# Fitting a strand into a DUF4402 domain

A strand that slots between two others must solve two chemical problems at once: its backbone has to find hydrogen-bond partners on both edges, and its inward-facing side chains have to suit the hydrophobic space beneath. That is the task at this site on a DUF4402 domain-containing protein from Marinobacter sp. X15-166B. The structures and outcomes that follow are model predictions, none tested by experiment.

Target sequence: MLIKHKAVSLAAGIALHAYVGAAYAADITIENTVALSFGSFAAGSGGTVTVSPEDVRSASGGVVLFPSATVIAAEFVVRGDRNASYTLELPANNSVKLTAPGAHMELKDFSSDIIRTSGPLTGFLVGGSQTHSIGATLVVGNGQPPGDYSGSFTVTVNYN

Starting binder: MSTATIPVVVHAVVPDAEFEYLPEELYERFMAEYEEEFRTDDPDRVRRAFDELARRLRRRRRR

The two are predicted to dock like this:
């Protein structure tokens, strides 16, 4: 997978420190490097499939998992000011759908590799970058129509 | 503020051919036997392996 970088010019570094006092001369950016994949499974009487930020898949209810080499958490890179902090926002439960012809499933319980007990997901750029892994839970209906499902979700970052 | 769109895929949701009720030993044996087919990221190959396994399960129940 090729990682595309949005470079921030270092040529403006000295002038910007003097001019703006702006910790944010560098725009914060996000680049997706790995798509989230739940692999293959049989729906059965329904339940959930969860992929953790550590690439661990599990199921609940009547869902039957098949061995799969394609189970992987989403990954993205945040870039910006050398040592800035930012808040990461993940989608609300049931706001993201995966579709196949005539059918859908929803995602919930988005999780990240950021350790949090309460409050916002806070990340820190180290030398101007940081990588995050994202997992989620897929809600599988009783007798979910067979097919290949796909979709996408949005992640948002803001400097603190 | 910056946003990115992250793709999500499920490679194959397959019909429940009574896999939910398989004894654990039989499930593990079949999953091991078809591991290479299920580990591919080719949905058609996964579906074919599933279909073959489902036919085998139906024959075992009939005799």

The 63-residue minibinder lays its first strand between target segments around Leu36 and Phe153. A loop follows, then two helices that rest near the target's Phe66 and Pro67. Each step is compared with the incumbent, the best design so far, and every substitution is in the binder.

## The strand and its neighbouring helices

Step 1 changes leucine 53 to alanine in the second helix, where the leucine has no lasting contact with the target. The resulting binder is predicted to be about as tight as the incumbent, which stays. Alanine makes no contact either, and only small adjustments occur elsewhere.

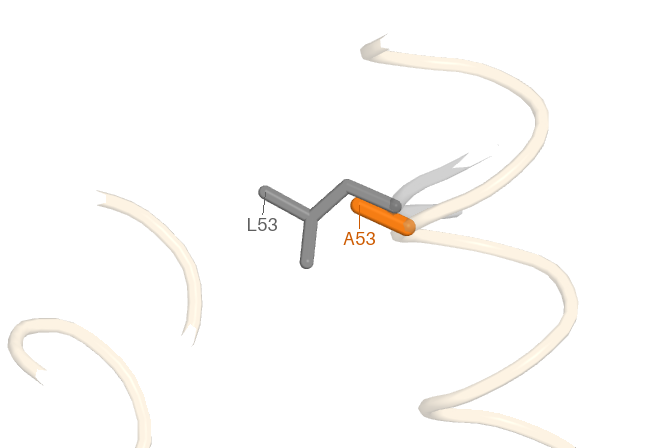
Leucine 53 to alanine, with the old side chain gray and the new one orange; target residues, blue in these close-ups, are too distant to be drawn here. In every panel, a dashed line is a polar contact in that particular model; some don't hold up in repeat predictions, and the text doesn't count them.

Step 2 changes valine 14 to aspartate. This loop valine makes a backbone hydrogen bond with the target's Phe41 and lies against its Ala42 and Phe66. Against the incumbent, predicted binding is roughly equivalent, and the substitution is not kept. The pose shifts: Asp14 meets the target's Pro146, while the binder's His11 takes up backbone pairing with Phe41. The loop seems able to compensate by rearranging.

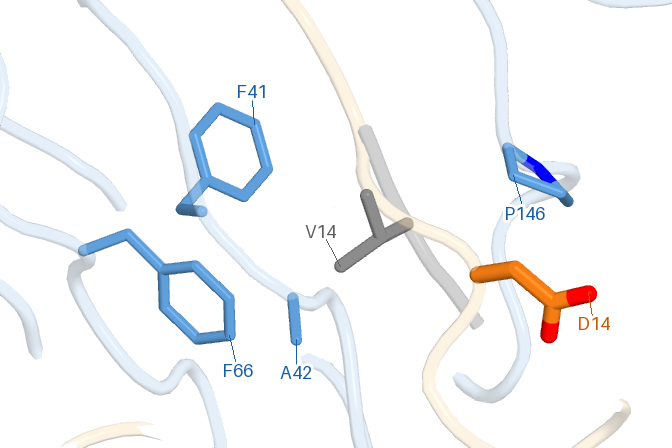
Valine 14 to aspartate, with target Phe41, Ala42, Phe66 and Pro146.

Step 3 combines proline 7 to aspartate with valine 14 to aspartate. The strand proline rests on the target's Ala35 and pairs with the backbone of its Leu36. The modelled interaction loses strength against the incumbent. No reliable pose emerges, so contacts offer no explanation. Since Asp14 alone is tolerated, suspicion falls on Asp7 or the combination.

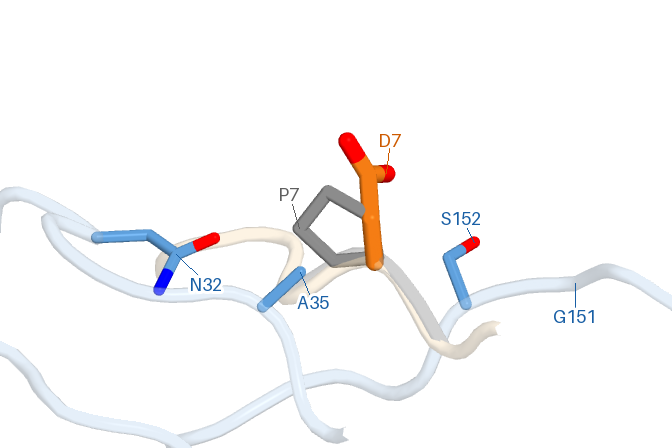
Proline 7 to aspartate, with target Asn32, Ala35, Gly151 and Ser152.

Step 4 changes valine 9 to arginine and valine 46 to phenylalanine. Val9, in the strand, pairs with target Leu36 and Phe38 and touches Ser37; Val46, in the second helix, only grazes target Ser40. The variant is predicted to bind far more strongly and becomes the incumbent. Arg9 keeps the valine's contacts, while Phe46 reaches the target's Phe66 and Pro67. Added aromatic packing is a plausible reason, but neither substitution is tested alone.

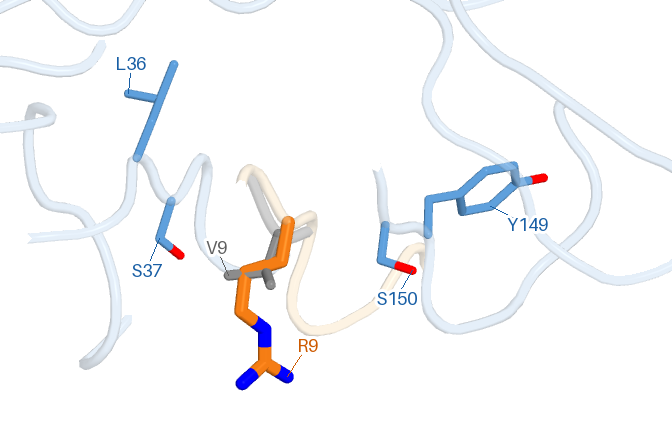
Valine 9 to arginine, with target Leu36, Ser37, Tyr149 and Ser150.

## The first helix and the ends of the strand

Step 5 changes methionine 31 to phenylalanine, at a first-helix position that lies against target Phe66 and Pro67. The result is a much looser binder in the model. Phe31 touches the same residues, but the binder's Phe19 loses target Val64 and its Arg39 loses target Ser68. A rigid ring may displace neighbours that flexible methionine accommodates.

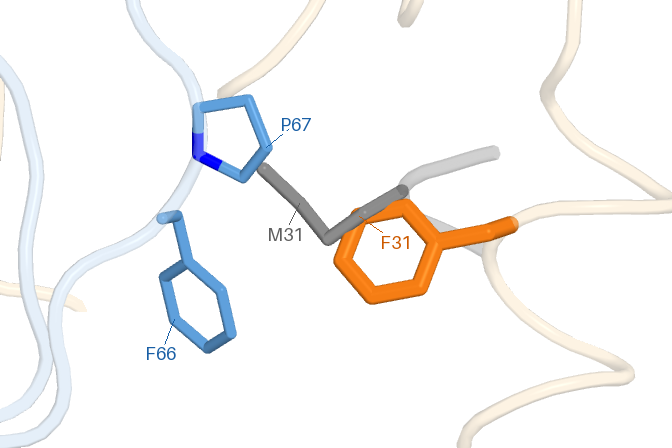
Methionine 31 to phenylalanine beside target Phe66 and Pro67, with the old binder laid onto the new pose.

Step 6 pairs serine 2 to alanine with valine 14 to aspartate. Ser2, at the start of the strand, hydrogen-bonds to the backbone of target Ile28; Val14 touches target Phe41, Ala42 and Phe66. Compared with the incumbent, predicted binding is weaker. Ala2 lies against target Ile28, Thr29 and Ile30 but has no hydroxyl to donate, and the pose shifts much as in step 2. The missing hydrogen bond may matter, though Asp14 could also cost more in this background.

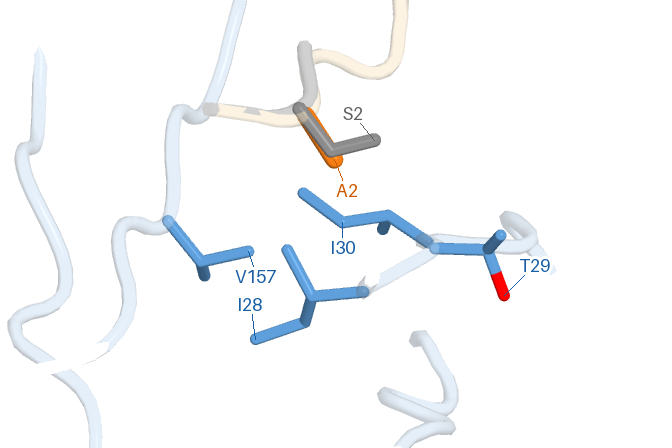
Serine 2 to alanine, with target Ile28, Thr29, Ile30 and Val157.

Step 7 changes valine 10 to leucine and tyrosine 27 to phenylalanine. Val10 sits against the target's Phe38, Phe41 and Tyr149, pairing with the last through its backbone. Tyr27, in the first helix, hydrogen-bonds to the backbone of target Leu65. The computed interaction loses a great deal of strength. Leu10 reaches further, to target Leu98, Met105 and Leu138, but its backbone pairing goes; Phe27 touches target Val64 without the hydrogen bond. Either loss could contribute.

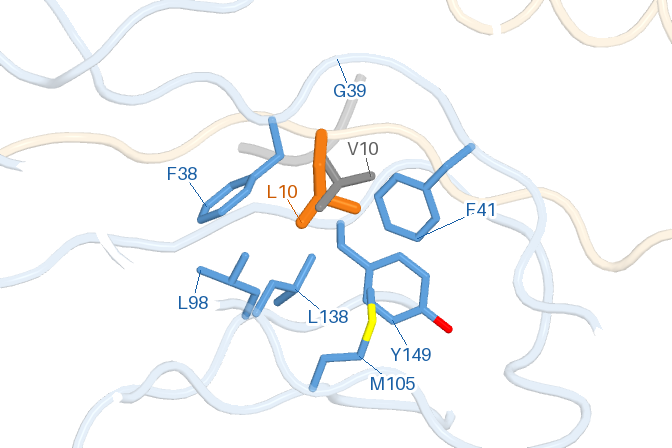
Valine 10 to leucine, with target Phe38, Phe41, Leu98, Met105, Leu138 and Tyr149.

## The strand's exit and the helical face

Step 8 changes histidine 11 to valine and arginine 39 to leucine. His11, just past the strand, pairs with target Gly39 and touches Thr70; Arg39, in the first helix, lies along target Ser68 and Ala69. The variant is expected to bind far less strongly than the incumbent. Val11 keeps Gly39 but loses Thr70, and Leu39 has no persistent contact. Shorter, nonpolar side chains may suit this polar edge poorly, though their effects cannot be separated.

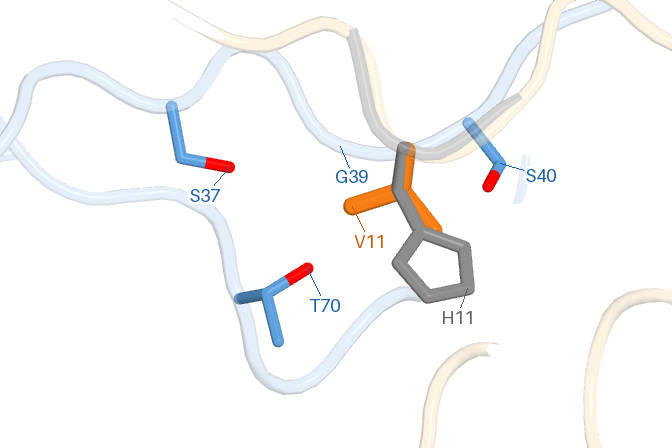
Histidine 11 to valine, with target Ser37, Gly39, Ser40 and Thr70.

Step 9 alters the same position alone, histidine 11 to asparagine, replacing the ring that touches target Gly39 and Thr70. The resulting binder is predicted to be much looser. Asn11 keeps Gly39 and gains a hydrogen bond to target Ser40, while contacts with target Thr70 and Ser68 disappear from the interface. These modest changes do not readily explain so large a drop.

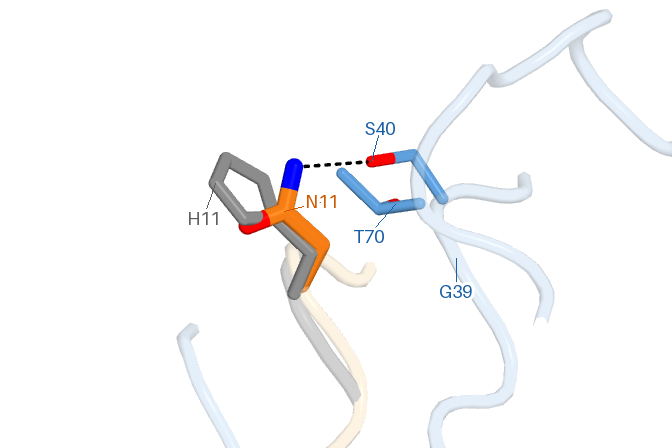
Histidine 11 to asparagine, with target Gly39, Ser40 and Thr70.

Step 10 changes phenylalanine 30 to leucine and phenylalanine 46 to glutamate. Both helical rings touch target Pro67, and Phe46 also meets Phe66. Set against the incumbent, modelled binding is far weaker. Leu30 has no stable contact, and Glu46 only brushes target Ala69. Together the substitutions strip aromatic cover from a hydrophobic patch, which probably explains the loss.

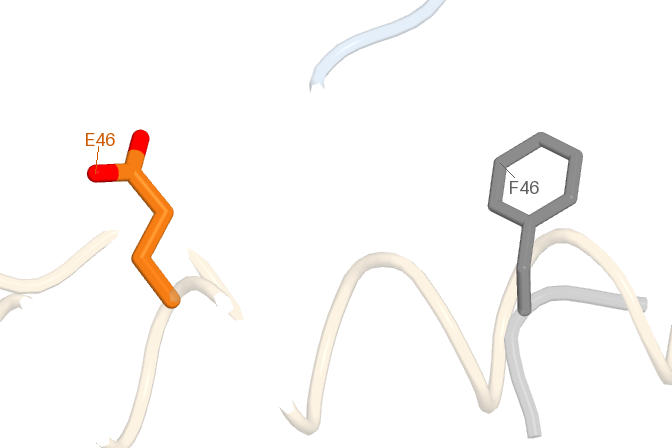
Phenylalanine 46 to glutamate, with the old binder laid onto the new pose and no target residue near enough to draw.

Step 11 changes glutamate 37 to aspartate, at a first-helix position with no lasting target contact. The predicted interaction gains strength, and this variant becomes the incumbent. Asp37 does not engage the target either, and the binder's Asp16 loses a hydrogen bond to target Gly44. The contacts leave the gain unexplained.

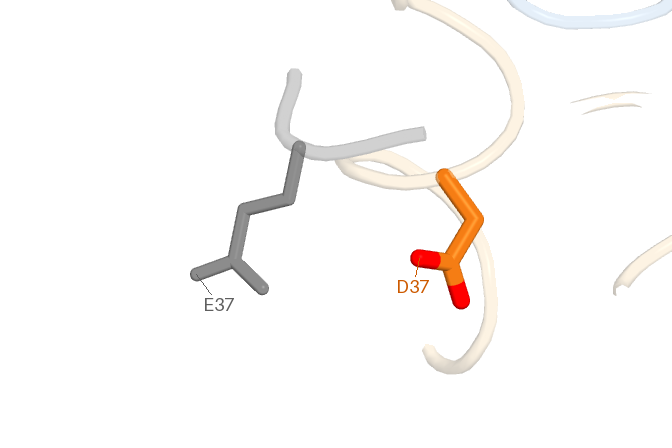
Glutamate 37 to aspartate, with the old binder laid onto the new pose and no target residue near enough to draw.

## The aromatic pocket and the binder's loops

Step 12 combines valine 10 to leucine with valine 13 to leucine. Both valines touch target Phe41 and Tyr149; Val13 also meets Pro146 and pairs with the backbone of Gly147. In the model, the variant binds far less strongly. Leu10 extends to target Met105, while Leu13 keeps Phe41 and picks up Ala42 but leaves the segment around Gly147. The binder's Glu20 also loses its hydrogen bonds to target Ser45. The extra bulk may unseat the loop.

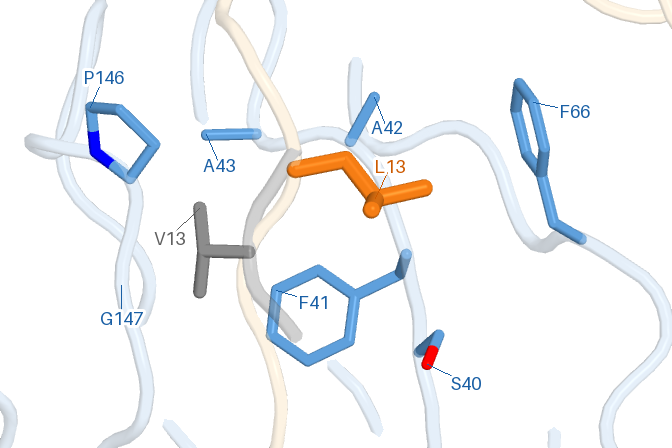
Valine 13 to leucine, with target Phe41, Ala42, Phe66, Pro146 and Gly147.

Step 13 changes valine 13 to asparagine and methionine 31 to glutamine. Val13 occupies the space by target Phe41, Pro146 and Tyr149, and Met31 covers target Phe66 and Pro67. This is a much looser binder by prediction. Asn13 moves to pair with Phe41 and touch Phe66, while Gln31 makes no sustained contact. Polar amides are probably poor replacements on these hydrophobic surfaces, but the share of each is unknown.

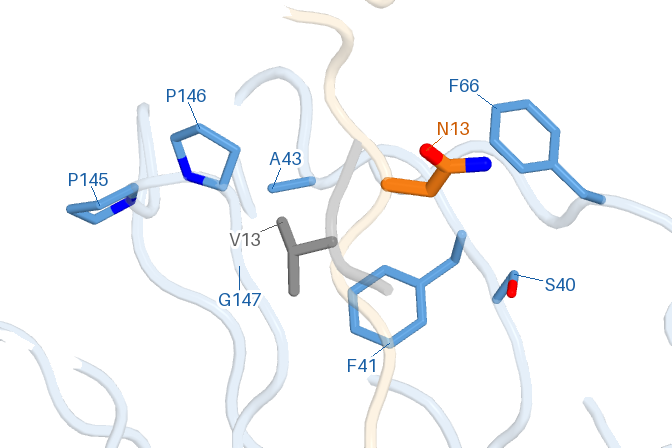
Valine 13 to asparagine, with target Phe41, Phe66, Pro146 and Gly147.

Step 14 changes aspartate 41 to serine, in the loop between the helices, where the aspartate just skims target Ala69. Relative to the incumbent, computed binding is far weaker. The variant has no dependable pose, so no contact explains this. Aspartate often caps a helix, and it may help organise the binder here.

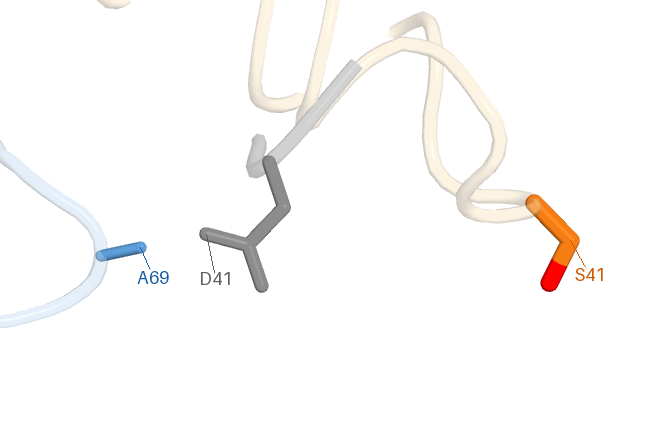
Aspartate 41 to serine near target Ala69, with the variant laid onto the earlier design's pose.

## The second helix and the strand's flanks

Step 15 returns to leucine 53 to alanine; the leucine still has no regular target contact. The interaction is now predicted to lose strength against the incumbent. Ala53 stays clear of the target, and the binder's Phe46 gains contact with target Phe66, which does not explain a loss. Given step 1, any role for this leucine, perhaps in internal packing, seems to depend on the surrounding sequence.

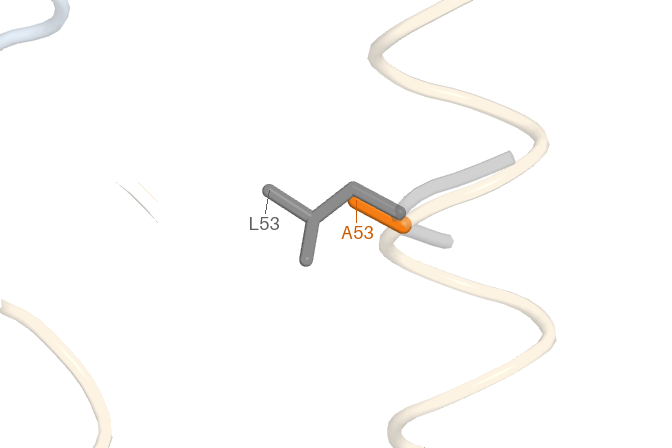
Leucine 53 to alanine, with no target residue near enough to draw.

Step 16 changes histidine 11 to arginine and alanine 54 to valine. His11 pairs with and rests on target Gly39, while Ala54, in the second helix, has no lasting target contact. The variant is predicted to bind more strongly and becomes the incumbent. Arg11 keeps the same contacts and Val54 adds none, so the interface neither explains the gain nor shows which substitution supplies it.

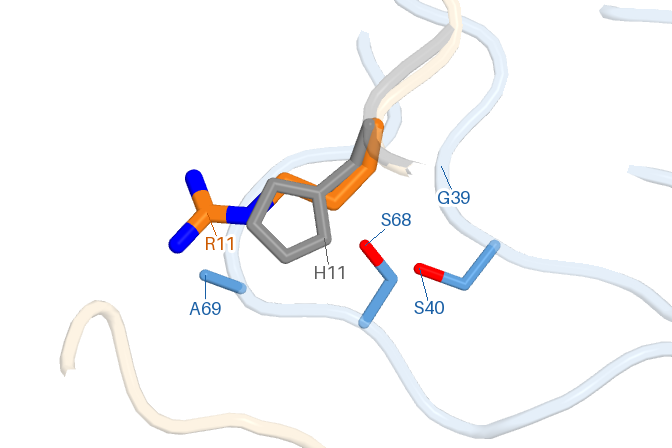
Histidine 11 to arginine, with target Gly39, Ser40, Ser68 and Ala69.

Step 17 pairs threonine 5 to glutamate with valine 10 to leucine. Thr5, in the strand, lightly touches target Asn32 and Ser152 through Thr154; Val10 sits against target Phe38, Phe41 and Tyr149. The resulting binder is expected to be much looser. Glu5 hydrogen-bonds to Ser152 and Thr154, and Leu10 reaches target Met105 and Leu138, but the binder's Val8 loses packing against target Gly151 and Ser152. The new contacts may come at the cost of the strand's seating.

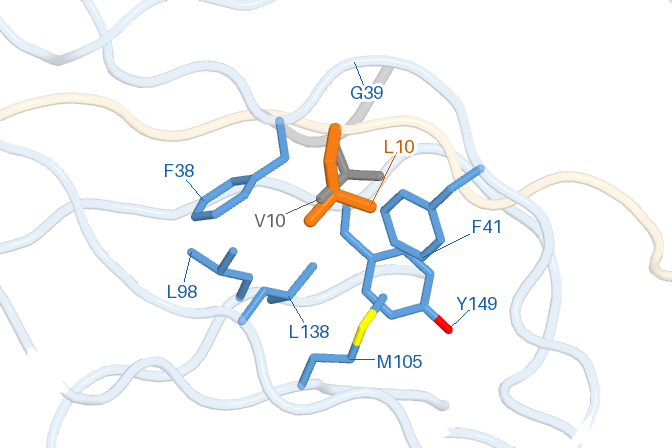
Valine 10 to leucine, with target Phe38, Phe41, Met105, Leu138 and Tyr149.

Step 18 changes alanine 12 to leucine and valine 13 to leucine. Ala12 pairs with the backbone of target Gly39 and Phe41, while Val13 pairs with Gly147 and touches Phe41, Pro146 and Tyr149. Against the incumbent, predicted binding is far weaker. Leu12 takes over the valine's partners, and Leu13 moves to target Ser40, Phe41 and Phe66. The loop appears to slip by one residue, probably into a poorer fit.

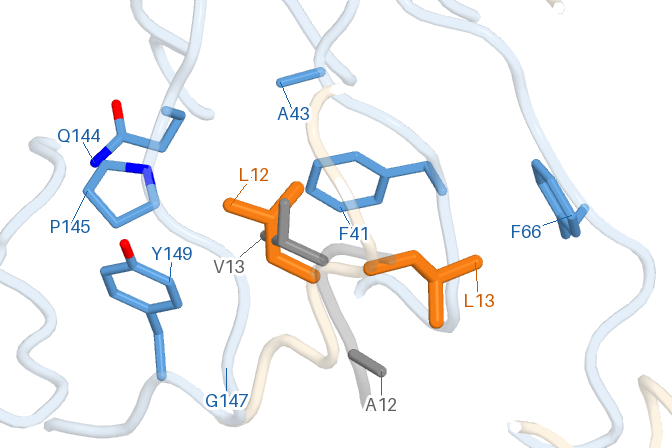
Alanine 12 to leucine and valine 13 to leucine, with target Phe41, Phe66, Gln144, Gly147 and Tyr149.

Step 19 tests valine 10 to leucine alone, at the position against target Phe38, Phe41 and Tyr149. The modelled interaction loses much of its strength. Leu10 again reaches target Met105 and Leu138, while the binder's Val8 loses target Ser152 and its Ala12 loses pairing with target Gly39. Leucine therefore suffices for a large loss, and it may account for much of steps 7, 12 and 17. It probably crowds the pocket and disturbs the neighbouring backbone.

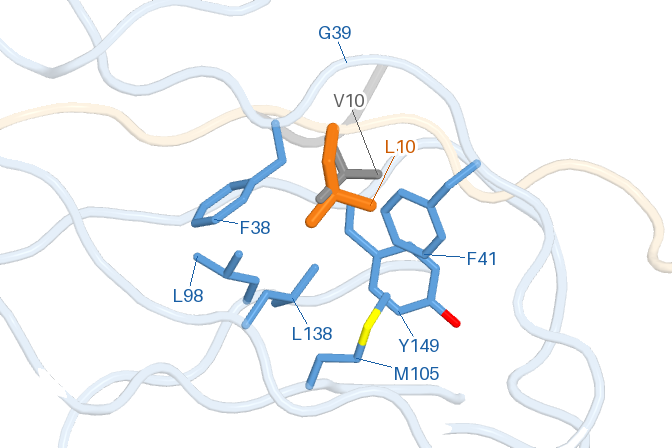
Valine 10 to leucine, with target Phe38, Gly39, Phe41, Met105, Leu138 and Tyr149.

## The interface as a whole

The best design is the incumbent from step 16, carrying Arg9, Arg11, Asp37, Phe46 and Val54. It is predicted to bind far more strongly than the start, with a confidently modelled interface.

Final binder: MSTATIPVRVRAVVPDAEFEYLPEELYERFMAEYEEDFRTDDPDRFRRAFDELVRRLRRRRRR

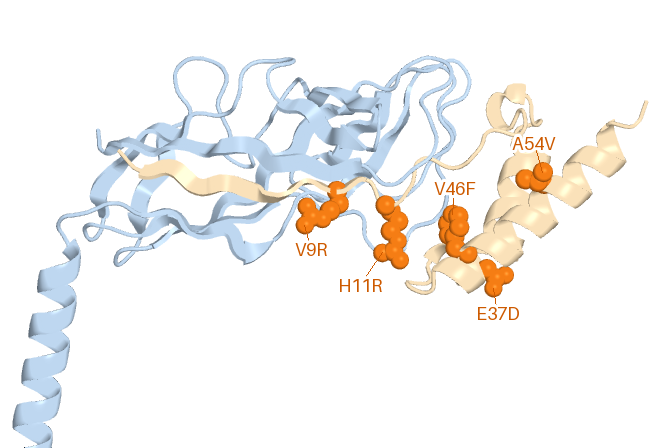
The final complex, with the target pale blue, the binder pale orange and side chains that differ from the start as orange spheres.

The predictions favor a strand paired along both edges, with binder Ala4, Ile6, Val8 and Val10 against the target's hydrophobic residues. Position 10 prefers valine to leucine, even though leucine touches more. The following loop does best with compact Ala12 and Val13 near target Phe41, although the evidence there comes from paired substitutions. Arginine is accommodated at binder positions 9 and 11, whereas asparagine at 11 is disfavored.

Over target Phe66 and Pro67, the models favor hydrophobic cover from binder Met31, Phe38 and Phe50, with position 31 flexible rather than aromatic. Phe46 belongs to the favored design too, though it finally rests on target Ser40. Keeping the hydrogen-bonding side chains of binder Ser2, Tyr27 and Arg39 is prudent, since variants lacking them, each with a second change, are predicted to bind less well. The predictions also argue against extra bulk in the aromatic pocket, polar groups on the hydrophobic patch, and treating binder Asp41 or Leu53 as dispensable just because they make little or no contact with the target.